Researcher: The target is a DUF4326 domain-containing protein from Streptomycetaceae.

Target sequence: MPVRLRGSRLTAETLSKGCVYVGQGSPYANPFRPGTPSASFPGTSMTAEEAVDLFAATLRGPVGRRYAERFATRLRGLDLVCTCPLDVPCHAGVLLRLANESPLGRPETPGSTHYLEGTTR

Starting nanobody, numbered sequentially: EVQLLESGGGEVQPGGSLRLSCAASGFTISDHLLSWYRQAPGKQREWVSTIGAWGRIGYAESVKGRFTISRDNAKNTLYLQMSSLRAEDTAVYYCAKLDVDFGATYVPTESWGQGTLVTVKP

Modelled complex:
């Protein structure tokens, strides 16, 4: 099962096979950044959870569905590399689910997803 | 098709309580950021409360301590429990699903319901 890995673009390039970098600067990057002002919770800062929820929401929209289909095809079966700590929610979890599972829903916490190969209990 | 149907509004005396419901269809509410908004006559729609997919809850300062947002995932329904109601709470209350599309353009959709009127008598 494909898994979420912590690393940089260089990490993904060094591993070469079976993984893709999905962090900032990639075509798969999450445009929603934790710590910026939250539109969903006015007067607060965006959390990692909110950023992931908004990323998933963009892929359910009319334009986003086309990208979601393309992303699913390109990422199927590949480990996904991002700089986020593995114990923090990350859009890489959304991409793993999209590429290897059913239609988009709320990502599980990092320790509870059945589609992360590297998850130990 | 996404639909949201608000209910539970009515007339109450100051200090009274009401529970608003928002029945959702066409999507799973546990996967989304859901909000309540309200609009008094002649005013712009204002944010009341949001519940996130991970369970984060926020309230506007004017309702904090008096209103409680919740959801029942089995019934696919969002709630707003209102207590200690005041004249200034008189408004049409709307539930909303927050939608954005790829490309970073936020576009509110027709995911808003028709609203439910809450009137707090003087």
């Amino acid at each position: 099962m494909p898994v979420r890995l912590r690393g940089s673009r260089l990490t993904a390039e060094t591993l070469s096979k079976g993984c893709v970098y999905v962090g900032q600067g990639s075509p798969y990057a999450n445009p929603f950044r934790p710590g910026t002002p939250s539109a969903s919770f006015p007067g607060t800062s965006m959390t990692a959870e909110e950023a992931v929820d908004l990323f998933a929401a963009t892929l359910r929209g009319p334009v986003g569905r086309r990208y979601a289909e393309r992303f699913a095809t390109r990422l199927r079966g590949l480990d996904l590399v991002c700089t986020c700590p593995l114990d923090v929610p990350c859009h890489a979890g959304v991409l793993l689910r999209l590429a290897n599972e059913s239609p988009l829903g709320r990502p599980e916490t990092p320790g509870s997803t059945h589609y992360l190969e590297g998850t130990t209990r | 098709e996404v639909q949201l149907l608000e209910s539970g509004g009515g007339e109450v005396q100051p200090g009274g309580s009401l529970r608003l419901s928002c029945a959702a269809s066409g999507f799973t509410i546990s996967d989304h950021l859901l909000s309540w908004y309200r609009q008094a006559p002649g005013k712009q729609r204002e944010w009341v409360s949001t519940i996130g997919a991970w369970g984060r809850i926020g309230y506007a300062e004017s309702v904090k301590g008096r209103f409680t947002i919740s959801r029942d995932n089995a019934k696919n329904t969002l709630y707003l429990q209102m207590s200690s109601l005041r004249a200034e709470d008189t408004a049409v209350y709307y539930c909303a699903k927050l939608d954005v599309d790829f490309g970073a353009t936020y576009v509110p959709t027709e995911s808003w319901g028709q609203g439910t009127l809450v009137t707090v008598k003087p």

Modeller: All structures and binding effects here are computed rather than measured.

Researcher: Take Gly52→Leu in the binder's CDR2, where glycine only grazes target Phe41. Is predicted binding diminished?

Modeller: Yes, diminished, so the starting design remains the parent. The mutant has no reliable pose; leucine may be too bulky among its present neighbours.

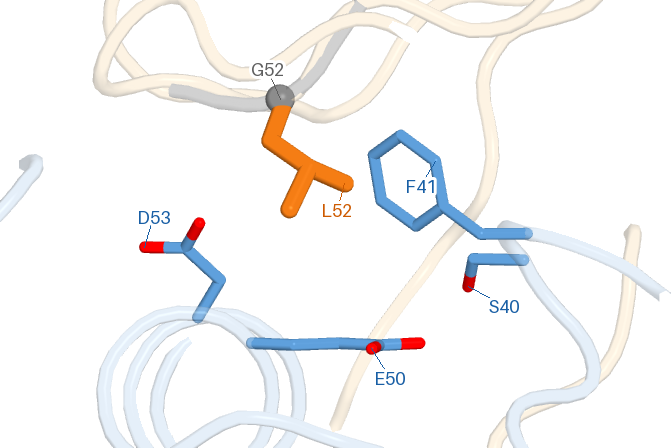
Gly52→Leu on the parent's pose, with the old residue gray, the new orange, and target Ser40, Phe41, Glu50 and Asp53 blue. In every panel, a dashed line is a polar contact in that particular model; the discussion ignores those that don't recur across predictions.

Researcher: Next is Asp31→Tyr + Ala53→Tyr + Trp54→Tyr. CDR1's Asp31 hydrogen-bonds to target Arg106; CDR2's Ala53 and Trp54 contact both that arginine and target Asp53. What is the predicted consequence?

Modeller: Decline. No dependable pose emerges. The tyrosines may crowd one another, but none can be singled out.

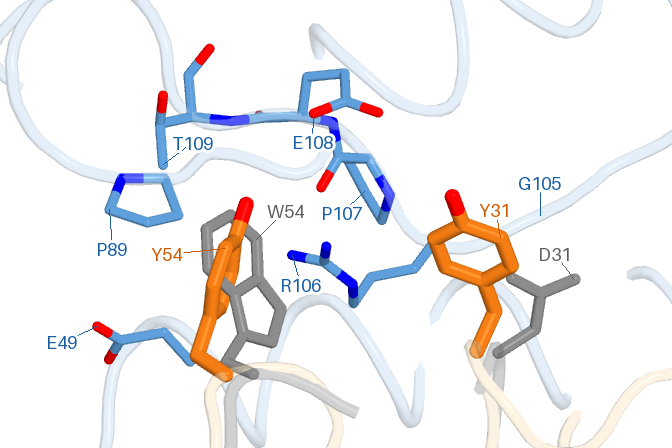
Trp54→Tyr and Asp31→Tyr on the parent's pose, near target Glu49, Gly105 and Arg106.

Researcher: Ala53→Thr + Trp54→Ala + Asp101→Ser changes that CDR2 pair and CDR3's Asp101, which hydrogen-bonds to the target backbone at Val63 and Gly64. How does the computed favourability of binding respond?

Modeller: It goes down. The binder's placement is uncertain, so contacts cannot tell us why.

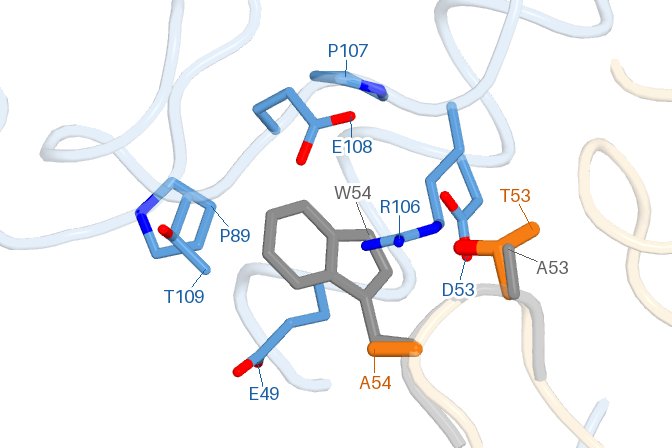
Trp54→Ala and Ala53→Thr on the parent's pose, near target Glu49, Asp53 and Arg106.

Researcher: Consider Leu33→Pro + Ala53→Thr + Phe102→Leu. CDR1's Leu33 rests against target Ser40, Phe41, Asp53 and Leu54, and CDR3's Phe102 against target Thr58, Gly64 and Tyr67. Is affinity gained or lost?

Modeller: The mutant is predicted to lose affinity. Two hydrophobic contacts change together, and without a trustworthy pose the cause stays open.

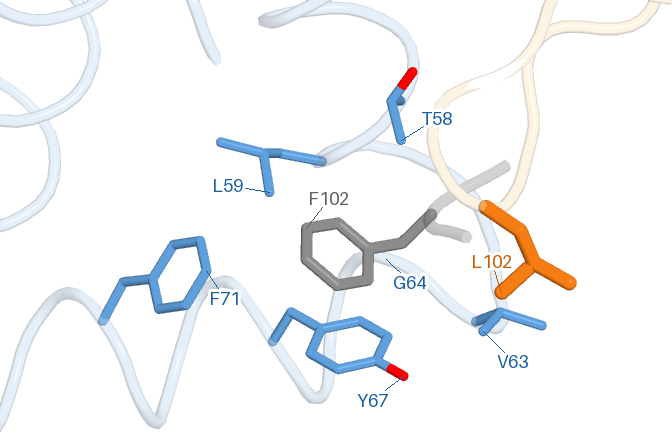
Phe102→Leu beside target Thr58, Gly64 and Tyr67.

Researcher: In Ala53→Thr + Ile57→Thr + Ala104→Gly, CDR2's Ile57 starts out brushing target Phe41, while CDR3's Ala104 has no lasting contact. Is modelled binding weakened?

Modeller: No, it is about the same, and the parent stays. Binder Thr53 hydrogen-bonds to target Asp53, and binder Tyr106 reaches target Ala39, perhaps offsetting hydrogen bonds lost by binder Asp31 and Asp101.

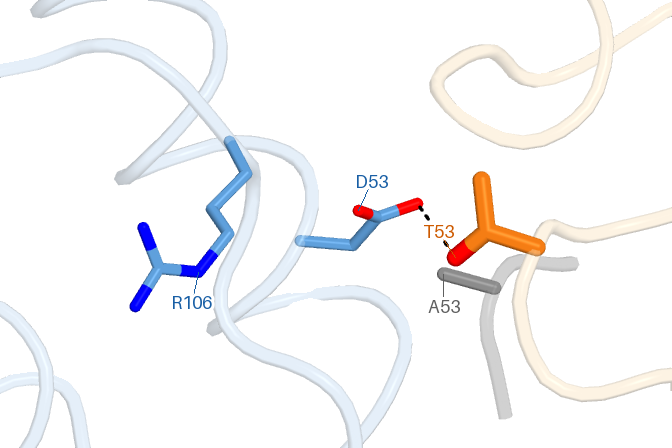
Ala53→Thr beside target Asp53 and Arg106.

Researcher: Leu33→Trp + Leu98→Ile + Phe102→His revisits those two hydrophobic contacts and adds CDR3's Leu98, which skims target Ser40. A verdict on the prediction?

Modeller: Decline. There is no convincing pose. Tryptophan may overfill the space at binder position 33, though the other mutations could contribute.

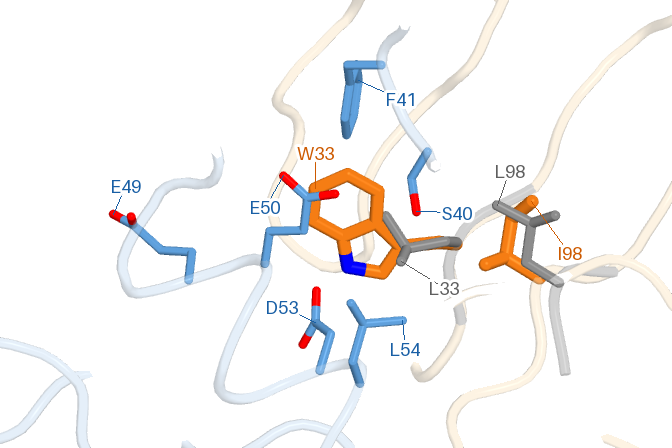
Leu33→Trp and Leu98→Ile on the parent's pose, near target Ser40, Phe41 and Leu54.

Researcher: With Trp54→Ala + Arg56→Ser + Phe102→Arg, the newly varied position is CDR2's Arg56, which lies against target Phe41 and forms a salt bridge with Glu50. What happens to binding favourability?

Modeller: It is predicted to fall. The mutant cannot be placed with confidence, leaving the reason unresolved.

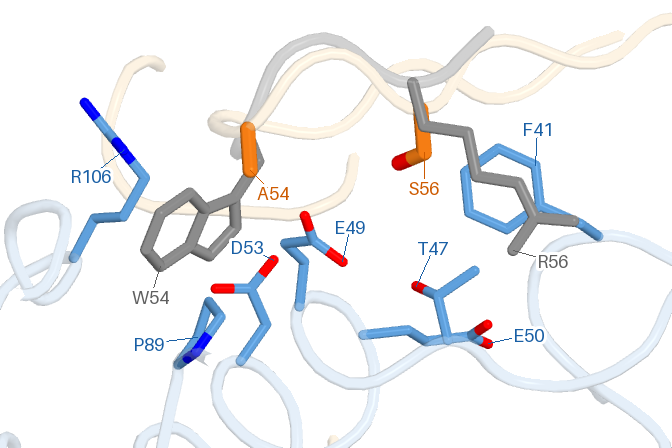
Trp54→Ala and Arg56→Ser on the parent's pose, near target Phe41, Glu50 and Asp53.

Researcher: Trp54→Tyr + Arg56→Lys + Gly58→Arg lies wholly in CDR2, where Gly58 lightly touches target Phe41. Does expected affinity rise or fall against the parent?

Modeller: It falls, with no settled pose. Keeping an aromatic ring and a positive charge is not enough here; possibly the added arginine lacks room.

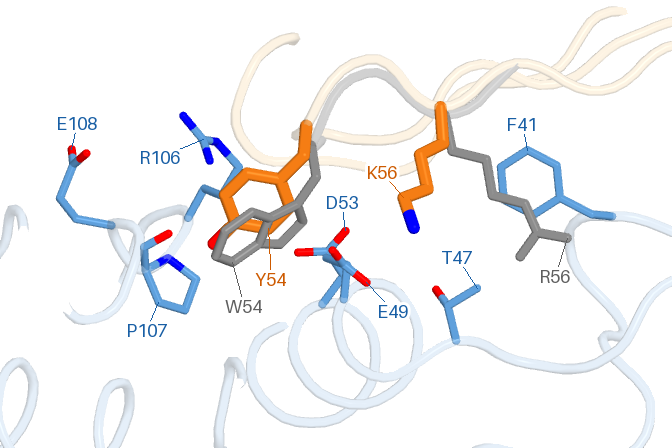
Trp54→Tyr and Arg56→Lys on the parent's pose, near target Phe41, Glu49 and Asp53.

Researcher: Trp54→Ser + Arg56→Tyr + Phe102→Leu replaces binder residues contacting target Asp53, Glu50 and Thr58, respectively. Is binding diminished?

Modeller: No, it is predicted to be about level, and the parent is retained. Binder Ser54 hydrogen-bonds to target Asp53, the new tyrosine lies along target Phe41 and Glu50, and the leucine meets target Tyr67. The tryptophan and salt bridge therefore seem replaceable.

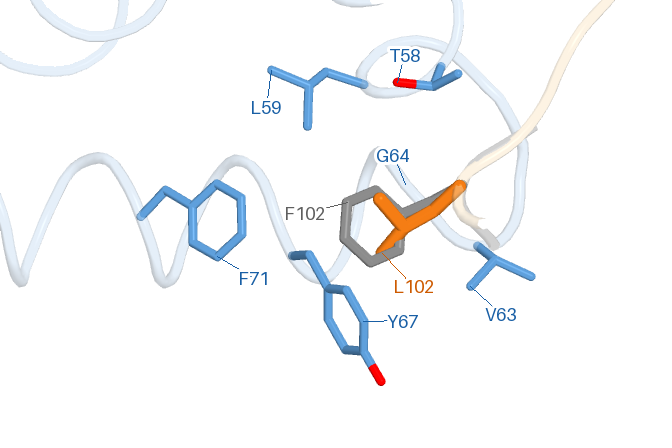
Phe102→Leu beside target Thr58, Tyr67 and Phe71.

Researcher: His32→Tyr + Trp54→Glu + Phe102→Arg brings in CDR1's His32, which leans on target Arg60. What is the predicted effect?

Modeller: Decline. The pose is unreliable. Glutamate near target Glu49 and Asp53 could cause charge repulsion, but that mutation is not isolated.

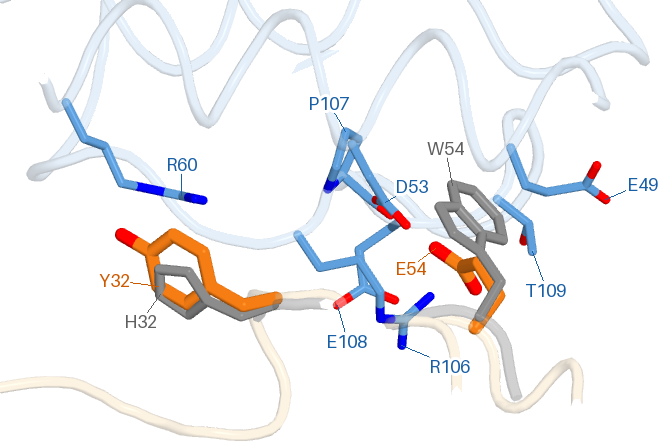
Trp54→Glu and His32→Tyr on the parent's pose, near target Glu49, Asp53 and Arg60.

Researcher: Now Leu33→Pro + Gly52→Leu + Thr105→Gly. Binder Leu33 and Gly52 both border target Phe41, while CDR3's Thr105 has no stable contact. How is computed binding favourability affected?

Modeller: It goes up greatly, and this mutant becomes the parent. The pose shifts: binder Leu52 presses against target Phe41, binder Pro33 makes no steady contact, and binder Gly105 grazes target Phe32 and Leu54. Binder Asp31 gains a salt bridge to target Arg106.

Since Gly52→Leu alone was unfavourable, context matters. Shortening binder residue 33 may make room for Leu52, although the glycine's flexibility could also contribute.

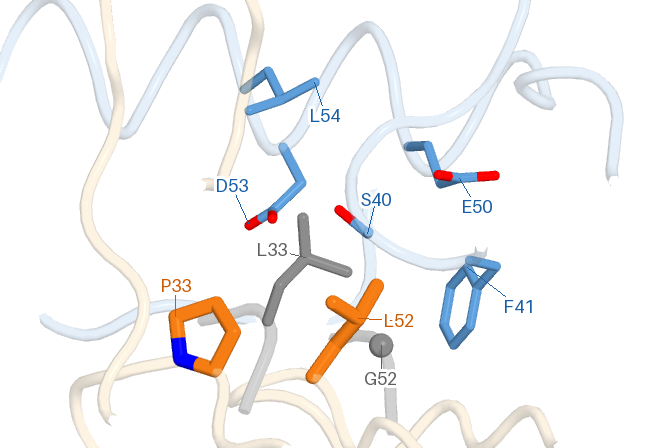
Leu33→Pro and Gly52→Leu beside target Ser40, Phe41 and Asp53.

Researcher: On this parent, Ala53→Thr alone replaces an alanine resting on target Pro107. Does it gain or lose affinity?

Modeller: It loses a great deal of predicted affinity. The threonine scarcely reaches target Asp53, and binder Trp54 loses contact with target Glu108. A branched side chain may fit this particular pose poorly.

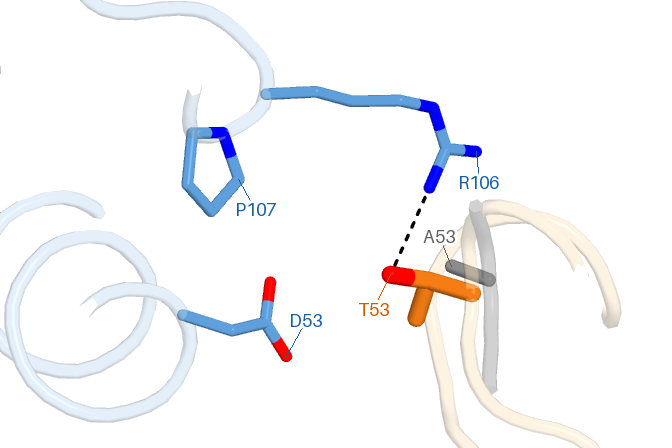
Ala53→Thr beside target Asp53, Arg106 and Pro107.

Researcher: Next is Trp54→Leu + Arg56→Thr + Phe102→Arg. The tryptophan now contacts target Glu49, Asp53 and Glu108 through Pro110, the old arginine target Phe41, and the phenylalanine target Thr58. Is predicted binding reduced?

Modeller: No, it is enhanced, and all three mutations carry forward. In a shifted pose, binder Leu54 lies against target Asp53 and hydrogen-bonds to it through the backbone, while binder Thr56 and Arg102 make only glancing contacts. Binder Asp31 switches its salt bridge to target Arg60, and framework Trp47 hydrogen-bonds to target Ser40. The gain may come from this overall reseating.

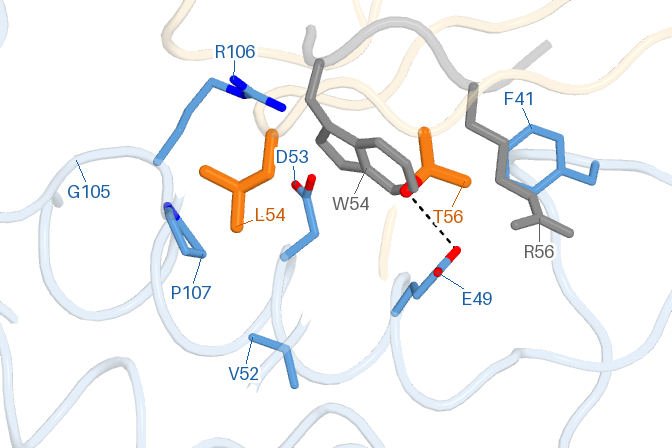
Trp54→Leu and Arg56→Thr beside target Phe41, Glu49 and Asp53.

Researcher: Ile57→Thr changes a CDR2 residue that still only brushes target Phe41. Your prediction?

Modeller: Decline. Threonine touches just as lightly, but the pose moves, and binder Trp47 and Tyr106 lose hydrogen bonds to target Ser40 and Asp53, respectively. The effect looks indirect and may depend on the parent, since an earlier combination tolerated this mutation.

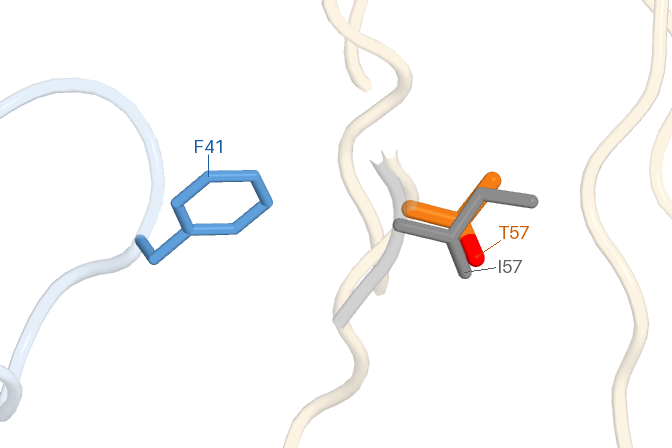
Ile57→Thr beside target Phe41.

Researcher: Ala53→Thr returns, with the alanine's backbone now hydrogen-bonded to target Asp53. How does modelled binding favourability change?

Modeller: It is essentially unaffected, so alanine stays. Threonine keeps that bond, which needs no particular side chain. As the pose shifts, new packing against target Leu54, Ala56 and Ala57 may balance lost hydrogen bonds to target Arg60 and Ser40.

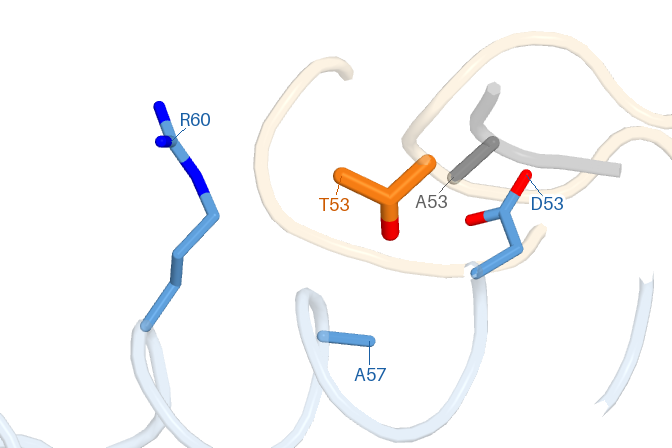
Ala53→Thr beside target Asp53, Ala57 and Arg60.

Researcher: Pro33→Ile replaces the CDR1 proline, now in faint contact with target Asp53. Is affinity gained or lost?

Modeller: Neither; predicted affinity is roughly conserved, and proline stays. Isoleucine meets target Leu54 in an adjusted pose, but hydrogen bonds to target Arg60 and Ser40 again disappear, suggesting an even trade. Binder Leu52 thus does not strictly require proline nearby.

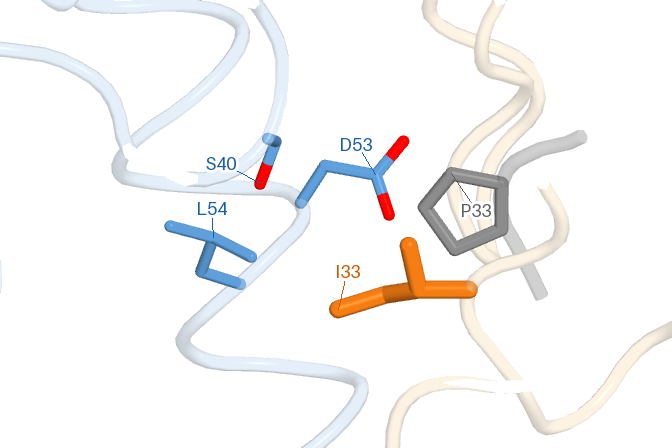
Pro33→Ile beside target Ser40, Asp53 and Leu54.

Researcher: Tyr106→Arg changes a CDR3 tyrosine that hydrogen-bonds to target Asp53 and lies against target Leu54 and Ala57. Is predicted binding diminished?

Modeller: No, it is enhanced, making this the parent. The new arginine merely grazes target Phe32, so its own contacts explain little. The pose shifts: binder Ser30's backbone bonds to target Arg60, and binder Ala53 and Leu54 meet target Ala57 and Ala56, although binder Asp31 loses its salt bridge. Removing the tyrosine may let CDR2 settle more closely around target Asp53.

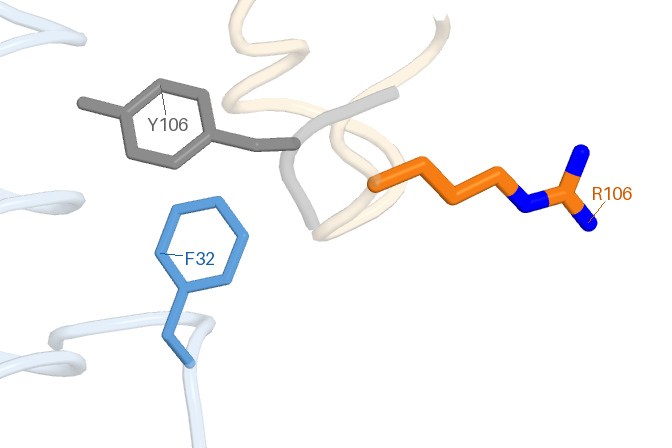
Tyr106→Arg beside target Phe32, with the earlier binder laid onto the mutant's pose.

Researcher: Consider Leu54→Ala + Arg102→Leu + Thr109→Val. Binder Leu54 contacts target Asp53 and Ala56. Binder Arg102 now hydrogen-bonds to the target backbone at Pro27 and Ala29 and lies against Thr58, Tyr67 and Phe71. CDR3's Thr109 has no persistent contact. The predicted consequence?

Modeller: Decline, and a large one. Binder Ala54 keeps the backbone bond to target Asp53 but no longer reaches Ala56. Binder Leu102 contacts target Pro31, Phe32, Phe55 and Thr58, yet its side chain cannot donate hydrogen bonds. Contacts with target Arg60 also go. Losing arginine's anchoring is a plausible cause, though the mutations are not separated.

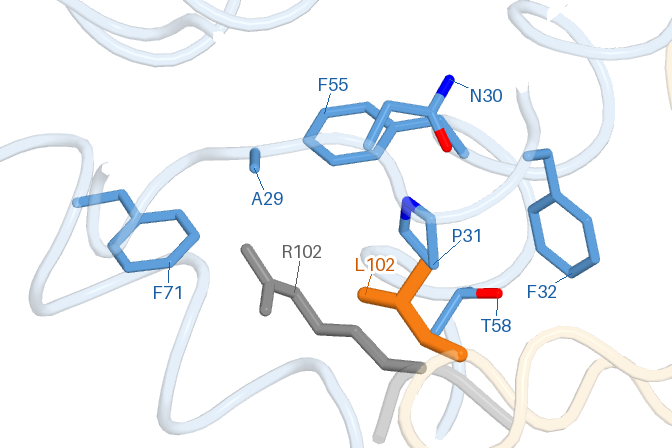
Arg102→Leu beside target Ala29, Pro31, Phe32 and Thr58.

Researcher: Which design is best overall?

Modeller: The one carrying Leu33→Pro + Gly52→Leu + Trp54→Leu + Arg56→Thr + Phe102→Arg + Thr105→Gly + Tyr106→Arg. It is predicted to bind far better than the start, with a confidently modelled interface.

Its sequence: EVQLLESGGGEVQPGGSLRLSCAASGFTISDHPLSWYRQAPGKQREWVSTILALGTIGYAESVKGRFTISRDNAKNTLYLQMSSLRAEDTAVYYCAKLDVDRGAGRVPTESWGQGTLVTVKP

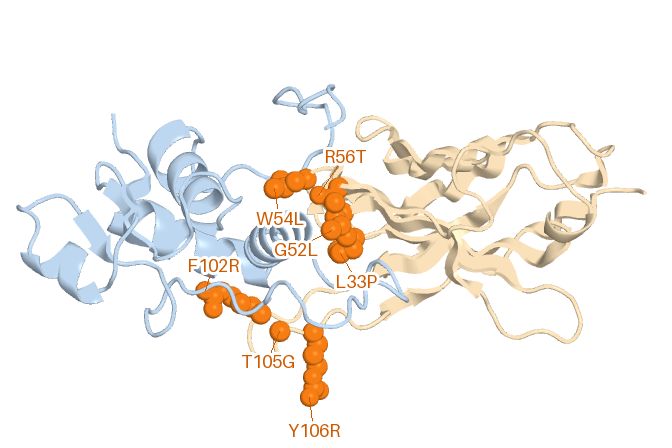
The whole final complex, with the target pale blue, the binder pale orange and side chains that differ from the start as orange spheres.

Researcher: What does this target want from a binder?

Modeller: The predictions favour a CDR2 wrapped around target Asp53, a helix residue whose carboxylate is well suited to accepting hydrogen bonds. The backbones of binder residues 53 through 56 all bond to this residue, with small Ala53, aliphatic Leu54, Gly55 and hydroxyl-bearing Thr56 forming the loop.

They also favour covering the target's hydrophobic side chains: binder Trp47, Thr50 and Leu52 gather around target Phe41, while binder Val100 and Val107 cover target Phe32 and Leu54. At binder position 102, arginine suits the final pose, combining a long chain for packing with hydrogen-bond donors for the target's backbone. Binder Ser30 and Asp31 engage target Arg60.

The predictions argue against threonine at binder position 57 in the later setting, and against shortening Leu54 while removing Arg102. Threonine at binder position 53 is neutral at best. Above all, avoid judging a mutation apart from its neighbours: binder Pro33, Leu52 and Arg102 each appear in mutants predicted to bind worse, yet all belong to the most favoured design.